# Design review: a minibinder against Regulator of sigma D

The starting design was a 65-residue minibinder with no reliably predicted placement on its target, Regulator of sigma D from Yersinia pseudotuberculosis serotype I.

Target sequence: MLNRLESLTQRVGGSNELIDQWLHARKELLVSYCTVIGIKPQKEKHTPLNAKTLENFCHNLVDYLSSGHFHIYDRIIKEVEGASSPKMALTAKIHPALKNNTQTIMAFHDRYTNIEIDDDSCTEYQQALSDIGEALDARFKLEDQLIQWAAESWQAAQLADADKKSQVN

Starting design: QARLSANSVDDRLFALRYQRQVEKELKKTGDEAEARRYLARAIEEGRNHGKTPEEAREIIRRYLR

A model of the two together, with the target as the first chain:
């Protein structure tokens, strides 16, 4: 996930401030995920560092999902749909998939924000960490399609002065 | 139920966002009442991610109190 984020940032970084903020927030989320999975569980022991790191990750999940991403995402979809492009069918698939993915991520958040991990639940916790990693990867693949299109659309709009009645001359 | 559940998840995320924003403002100012007033004002100014101010207030009331 981090390697793909670096490649995307190289391709689209600097094209729009909202995209740059979005990719920065994703990096912070991924760093917190890597921190959580990098803390090896003690089979006989639950440590406070694991609980705080997990809490921070859950906070970053909410911050990522709820920040300007939905605002930026909604703007991208409206621009694509208003253009009557062949990509409208793809955005119609992406939007419901993002909603379903949000429900999956929220289920992880709900389960782990206010729960204490005991020794008996350590295996379930490790599986849940793997599952949320897969859910994040699936989300980022959906978002990357929109980010790539938004970056290309905004670059083209900057080069061409013809816009859709929201223009500046 | 399933339709209500899907809408409930979106609304609950919005409420969690509001709570996170209040916590961030409280950290800055140390005054919870002022932090809540700041965010209530932001709701009235229309920064609600596609929700009307009335919708935003109802969601916050339902899920945070």
């Amino acid at each position: 996930m981090l390697n793909r984020l670096e490649s995307l940032t190289q391709r689209v970084g600097g094209s729009n401030e909202l995209i740059d903020q979005w990719l920065h927030a994703r990096k912070e989320l991924l760093v917190s995920y890597c921190t959580v999975i990098g803390i090896k569980p003690q089979k006989e022991k639950h440590t406070p560092l694991n609980a705080k790191t997990l809490e921070n990750f859950c906070h970053n999940l909410v911050d990522y999902l709820s920040s300007g991403h939905f605002h930026i995402y909604d703007r991208i979809i409206k621009e694509v749909e208003g253009a009557s492009s062949p990509k409208m069918a793809l955005t119609a698939k992406i939007h419901p998939a993002l909603k379903n993915n949000t429900q999956t991520i929220m289920a992880f958040h709900d389960r782990y924000t206010n729960i204490e991990i005991d020794d008996d639940s350590c295996t379930e916790y490790q599986q849940a960490l793997s599952d949320i990693g897969e859910a994040l990867d699936a989300r980022f693949k959906l978002e990357d399609q929109l980010i790539q299109w938004a970056a290309e659309s905004w670059q083209a709009a900057q080069l061409a002065d013809a816009d859709k009645k929201s223009q500046v001359n | 139920q399933a339709r209500l559940s899907a809408n409930s998840v979106d609304d609950r995320l919005f409420a969690l966002r509001y709570q996170r924003q209040v916590e961030k403002e409280l950290k800055k100012t140390g005054d919870e009442a002022e932090a809540r007033r700041y965010l209530a004002r932001a709701i009235e100014e229309g920064r609600n991610h596609g929700k009307t101010p009335e919708e935003a207030r109802e969601i916050i009331r339902r899920y945070l109190r």

All structures and changes in binding described here were computed, not measured. Each mutant was built on, and compared with, the best design up to that point, called the incumbent. Substitutions always refer to the binder.

## 1. L13G+L16T

L13G+L16T, in the first helix, underperformed the starting design in silico. Neither design docked convincingly, so contacts could not explain the result. Replacing both leucines removed hydrophobic surface, and glycine may also have loosened the helix.

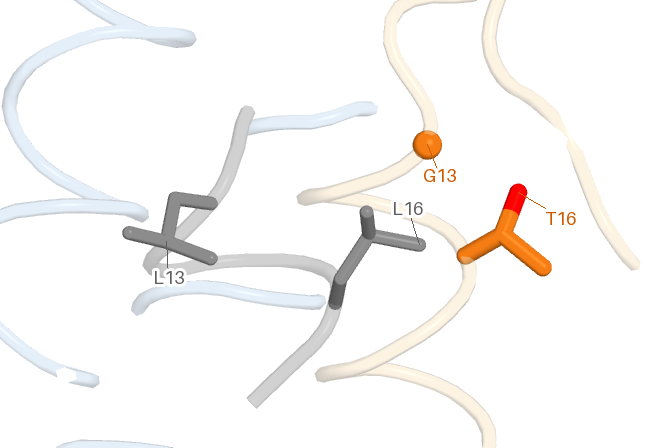
L13G+L16T with the old binder laid onto the new pose, old side chains gray and new ones orange; target residues, blue in close-ups, were too distant to draw. The close-ups each come from a single predicted structure, whose polar contacts are dashed; the text counts only contacts that most of the models share.

## 2. R17Q+R20K

With R17Q+R20K, the design came out behind in the prediction. The first helix lost a positive charge at 17 and arginine's versatile hydrogen-bonding group at 20, but its placement remained too uncertain to link either change to the outcome.

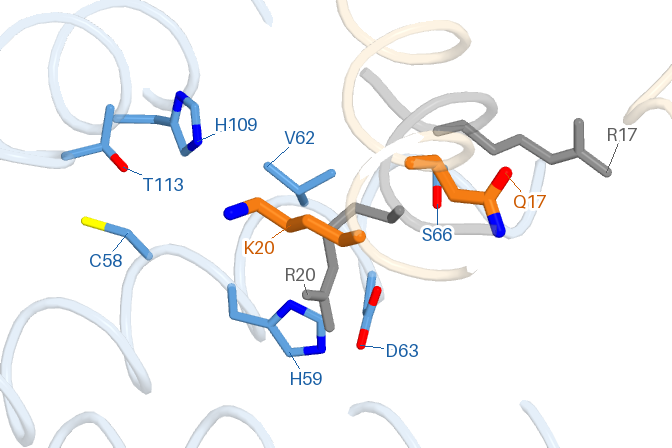
R17Q+R20K with target residues including H59, V62, D63 and S66.

## 3. K24H

K24H made the modelled interaction weaker. A long, positive side chain on the first helix became a shorter, mostly neutral ring. Without a dependable pose the cause stayed unclear, and the starting design remained the incumbent.

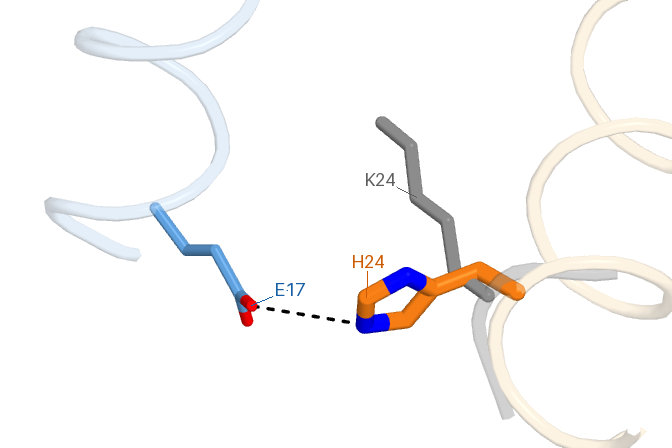
K24H and target E17, with the old binder overlaid on the new pose.

## 4. D10E+R17H

D10E+R17H outperformed the starting design in silico and became the incumbent. The binder now had a credible pose, with its first helix against a helical face of the target. Binder E10 lay against target K99 and formed a salt bridge with it, while binder H17 touched target S66 and F70.

Glutamate reaches farther than aspartate and suits a helix better, and a compact histidine ring may have fitted beside the target's serine and phenylalanine more easily than arginine. Neither substitution was tested alone, so the gain belonged to the pair.

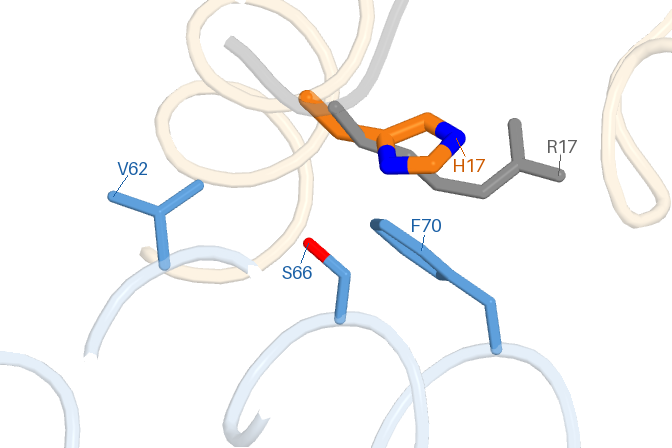
R17H with target V62, S66 and F70.

## 5. K24R

K24R left the modelled interaction about as strong as before and was not kept. Lysine and arginine each formed a salt bridge with target D63, suggesting that either positive side chain could serve here. Elsewhere, binder R3 moved close to the like-charged target K99.

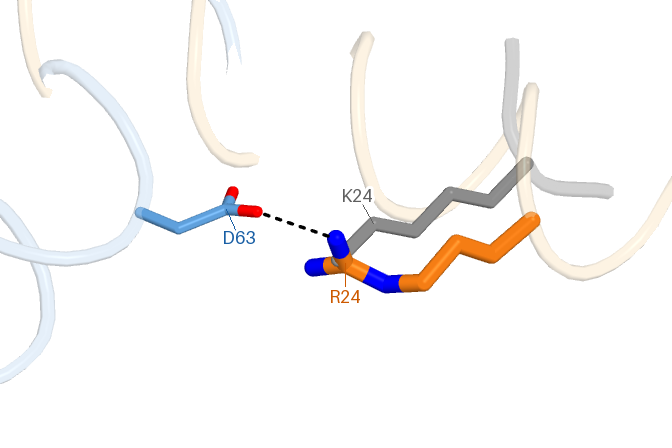
K24R with target D63.

## 6. V9E+H49L

Under V9E+H49L, the modelled interface deteriorated. In the incumbent, V9 on the first helix rested against target T102 and Q103, and loop residue H49 against target F70 and H71. The mutant could no longer be placed reliably. A charge in valine's packed position may have been costly, as may losing the histidine ring beside the target's aromatic residues; the effects could not be separated.

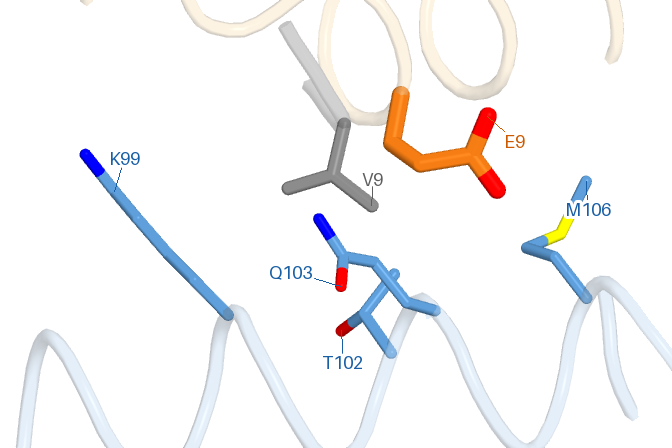
V9E with target K99, T102, Q103 and M106.

## 7. F14Y+H17Y

F14Y+H17Y came out level with the incumbent in the prediction and was set aside. Binder Y14 met target F70 just as phenylalanine had, whereas Y17 kept target S66 but lost F70. Binder H49 gained hydrogen bonds to the target backbone at H69 and H71, while binder L16 lost touch with target V62. These changes may have offset one another.

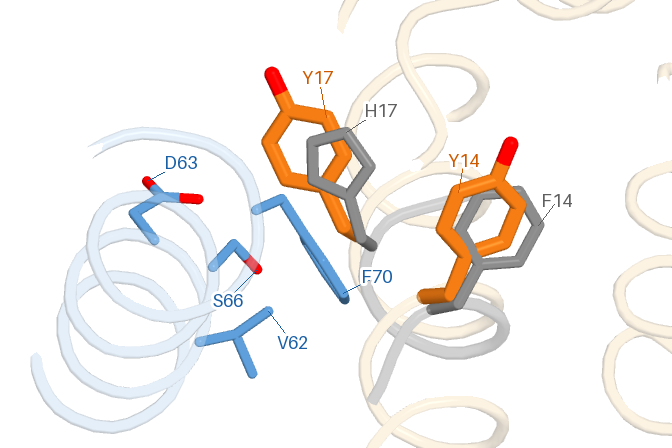
F14Y+H17Y with target V62, D63, S66 and F70.

## 8. A6P+R47Q

With A6P+R47Q, the modelled interface improved, and both substitutions were carried forward. Neither position held a consistent target contact before or after, so direct contacts did not explain the gain. Position 6 lay at the start of the first helix, where proline is often well tolerated and may have steadied the backbone. Removing a positive charge from the loop at 47 could also have mattered.

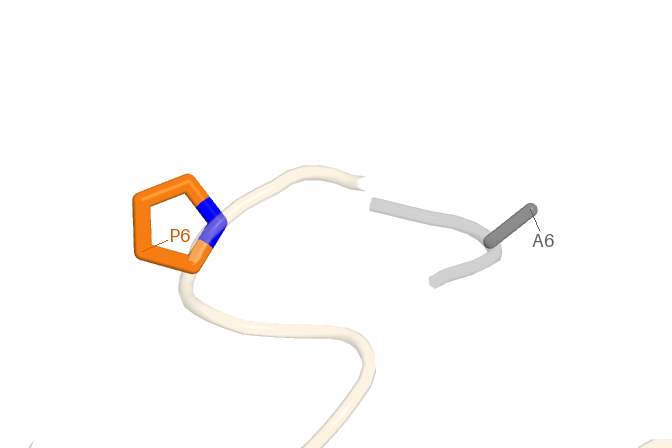
A6P with the old binder overlaid on the new pose and no target residue near enough to draw.

## 9. L13V+F14W

L13V+F14W came out behind the incumbent in the prediction. Binder L13 had nestled among target V62, L65, S66, H69 and F70. Valine retained L65 and S66 and reached target M106, but gave up the rest, while binder W14 still touched F70. Binder R20 also lost its salt bridge to target D63, although binder E10 regained one with target K99.

The shorter, beta-branched valine probably filled this largely hydrophobic patch less well, though the bulkier tryptophan could have contributed.

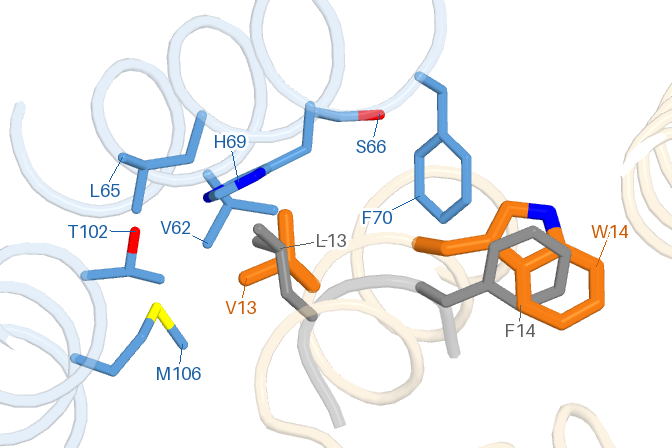
L13V+F14W with target residues including V62, L65, H69, F70 and M106.

## 10. V9A

V9A made the modelled interaction stronger, and this mutant became the incumbent. Valine had contacted target T102, Q103 and M106; alanine kept Q103 and M106. Meanwhile, binder L13 reached target M106, binder R3 met target Q103, and the salt bridge between binder E10 and target K99 returned.

This substitution stood alone, so it earned the credit. A smaller, helix-favoring side chain plausibly let the helix settle and its neighbors engage.

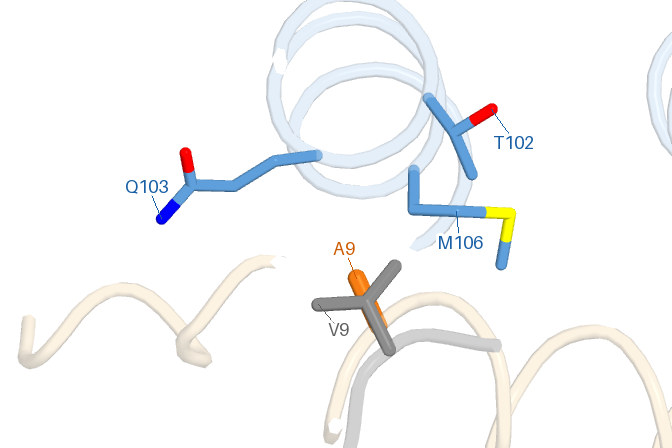
V9A with target T102, Q103 and M106.

## 11. G46A

G46A underperformed the incumbent by a wide margin in silico. This loop position had no persistent target contact with either residue, yet binder R3, L4 and P6 all lost contacts with target Q103. New interactions, including a hydrogen bond from the binder's P6 backbone to target K99, did not compensate. Glycine permits backbone angles that alanine disfavors, so a strained loop may have altered how the binder sat.

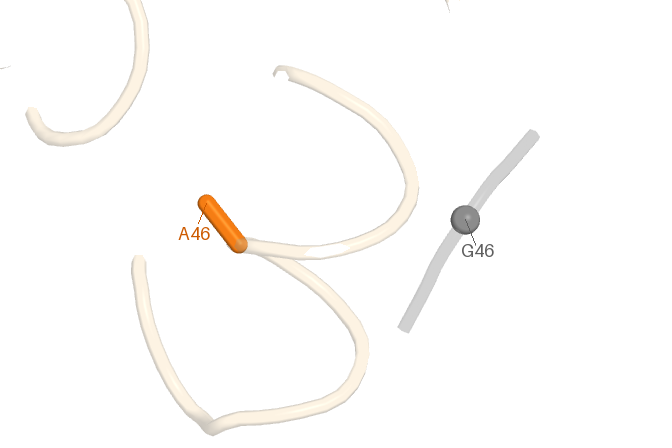
G46A with the old binder superposed on the new pose and no target residue within drawing range.

## 12. G46A+N48F

For G46A+N48F, the modelled interaction got weaker. Neither loop position engaged the target consistently, before or after. Binder A9 lost target M106 and binder L13 lost target S66, while binder K27 approached the like-charged target K52. Loop strain was again a possible cause. The setback was smaller than with G46A alone, so F48 may have compensated indirectly.

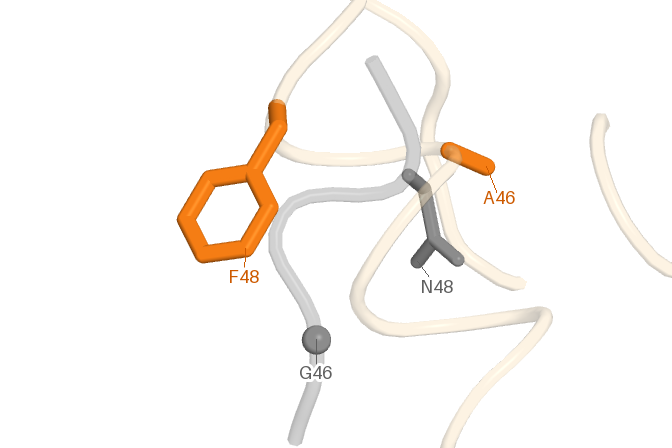
G46A+N48F with the old binder laid onto the new pose and the target too distant to draw.

## 13. F14L+H17Y

F14L+H17Y roughly matched the incumbent in silico and was not adopted. Binder L14 preserved the contact with target F70. At 17, tyrosine gave up histidine's hydrogen bond to target S66, made one to target H71, and lay against S66 and F70. Binder Q1 picked up contacts with target D110 and R111, while binder E10 lost its salt bridge to target K99, apparently an even trade.

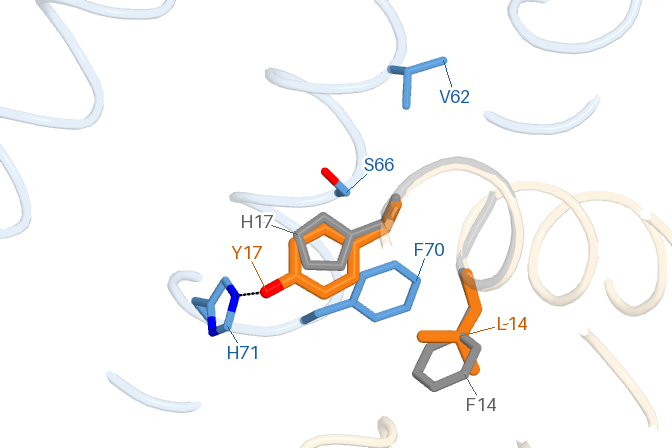
F14L+H17Y with target V62, S66, F70 and H71.

## 14. S5N

After S5N, the modelled interface deteriorated. Serine, just ahead of the first helix, had only grazed target Q103, and asparagine found no lasting partner. Its binder neighbors R3, L4 and P6 lost their contacts with Q103, while binder H49 gained hydrogen bonds to target H71 and D74. Serine may have helped shape the entry into the helix, positioning those neighbors.

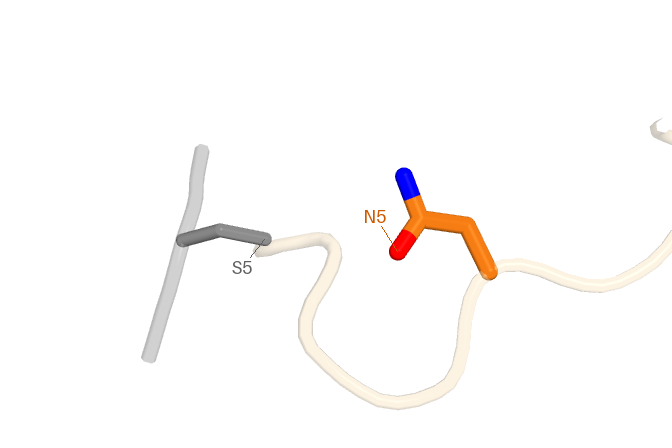
S5N with the old binder overlaid on the new pose and no target residue close enough to show.

## 15. Q19K+G46A

Q19K+G46A came out far behind in the prediction. Neither Q19, on the first helix, nor G46 had made regular contact with the target, yet the mutant lost any dependable pose. Since G46A alone had already caused a large setback, the loop was the likelier cause, and the effect of the added lysine remained unknown.

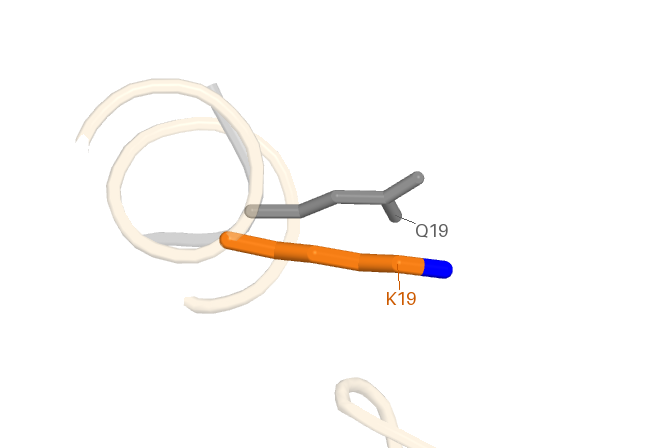
Q19K, with no target residue near enough to draw.

## 16. F14L+K24R

With F14L+K24R, the modelled interface held about steady, and the incumbent stayed. Binder L14 still leaned on target F70, suggesting that an aromatic ring was unnecessary, and binder R24 kept the salt bridge to target D63. Binder E10 exchanged its salt bridge with target K99 for a hydrogen bond to target H69, and binder R20 lost contact with target V62.

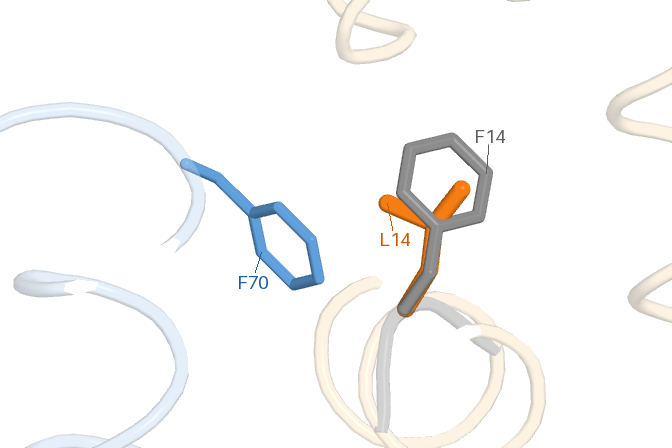
F14L with target F70.

## The resulting design

The best design was mutant 10, carrying A6P+V9A+D10E+R17H+R47Q. It far outperformed the starting design in silico, although its interface was predicted with only moderate confidence.

Final design: QARLSPNSAEDRLFALHYQRQVEKELKKTGDEAEARRYLARAIEEGQNHGKTPEEAREIIRRYLR

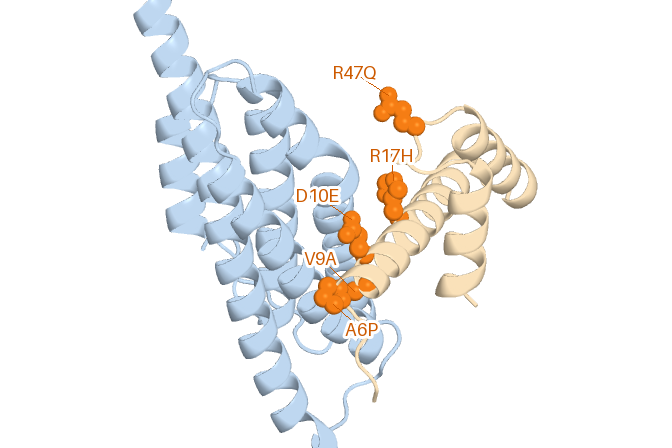
The whole final complex, with the target pale blue, the binder pale orange and side chains differing from the start as orange spheres.

## What the predictions favored

The predictions favored a helix with a hydrophobic center and charged flanks. Leucine at binder position 13 formed that center, among target V62, L65, S66, H69, F70 and M106, supported by binder L16 against target V62 and H109. Position 9 did better with alanine than valine. In paired substitutions, position 14 accepted phenylalanine, tyrosine or leucine against target F70, and position 17 accepted histidine or tyrosine beside target S66.

On the flanks, binder R20 and either lysine or arginine at 24 paired with target D63, and binder R12 with target D110. Binder E10 complemented target K99, though that salt bridge could be traded away. Binder R3, L4 and P6 gathered around target Q103, and binder H49 met target F70.

The clearest things to avoid were alanine in place of G46 and asparagine in place of S5, although neither position made much contact itself. Mutants that shrank L13 or put a negative charge at 9 also fell behind in the prediction, always alongside another substitution.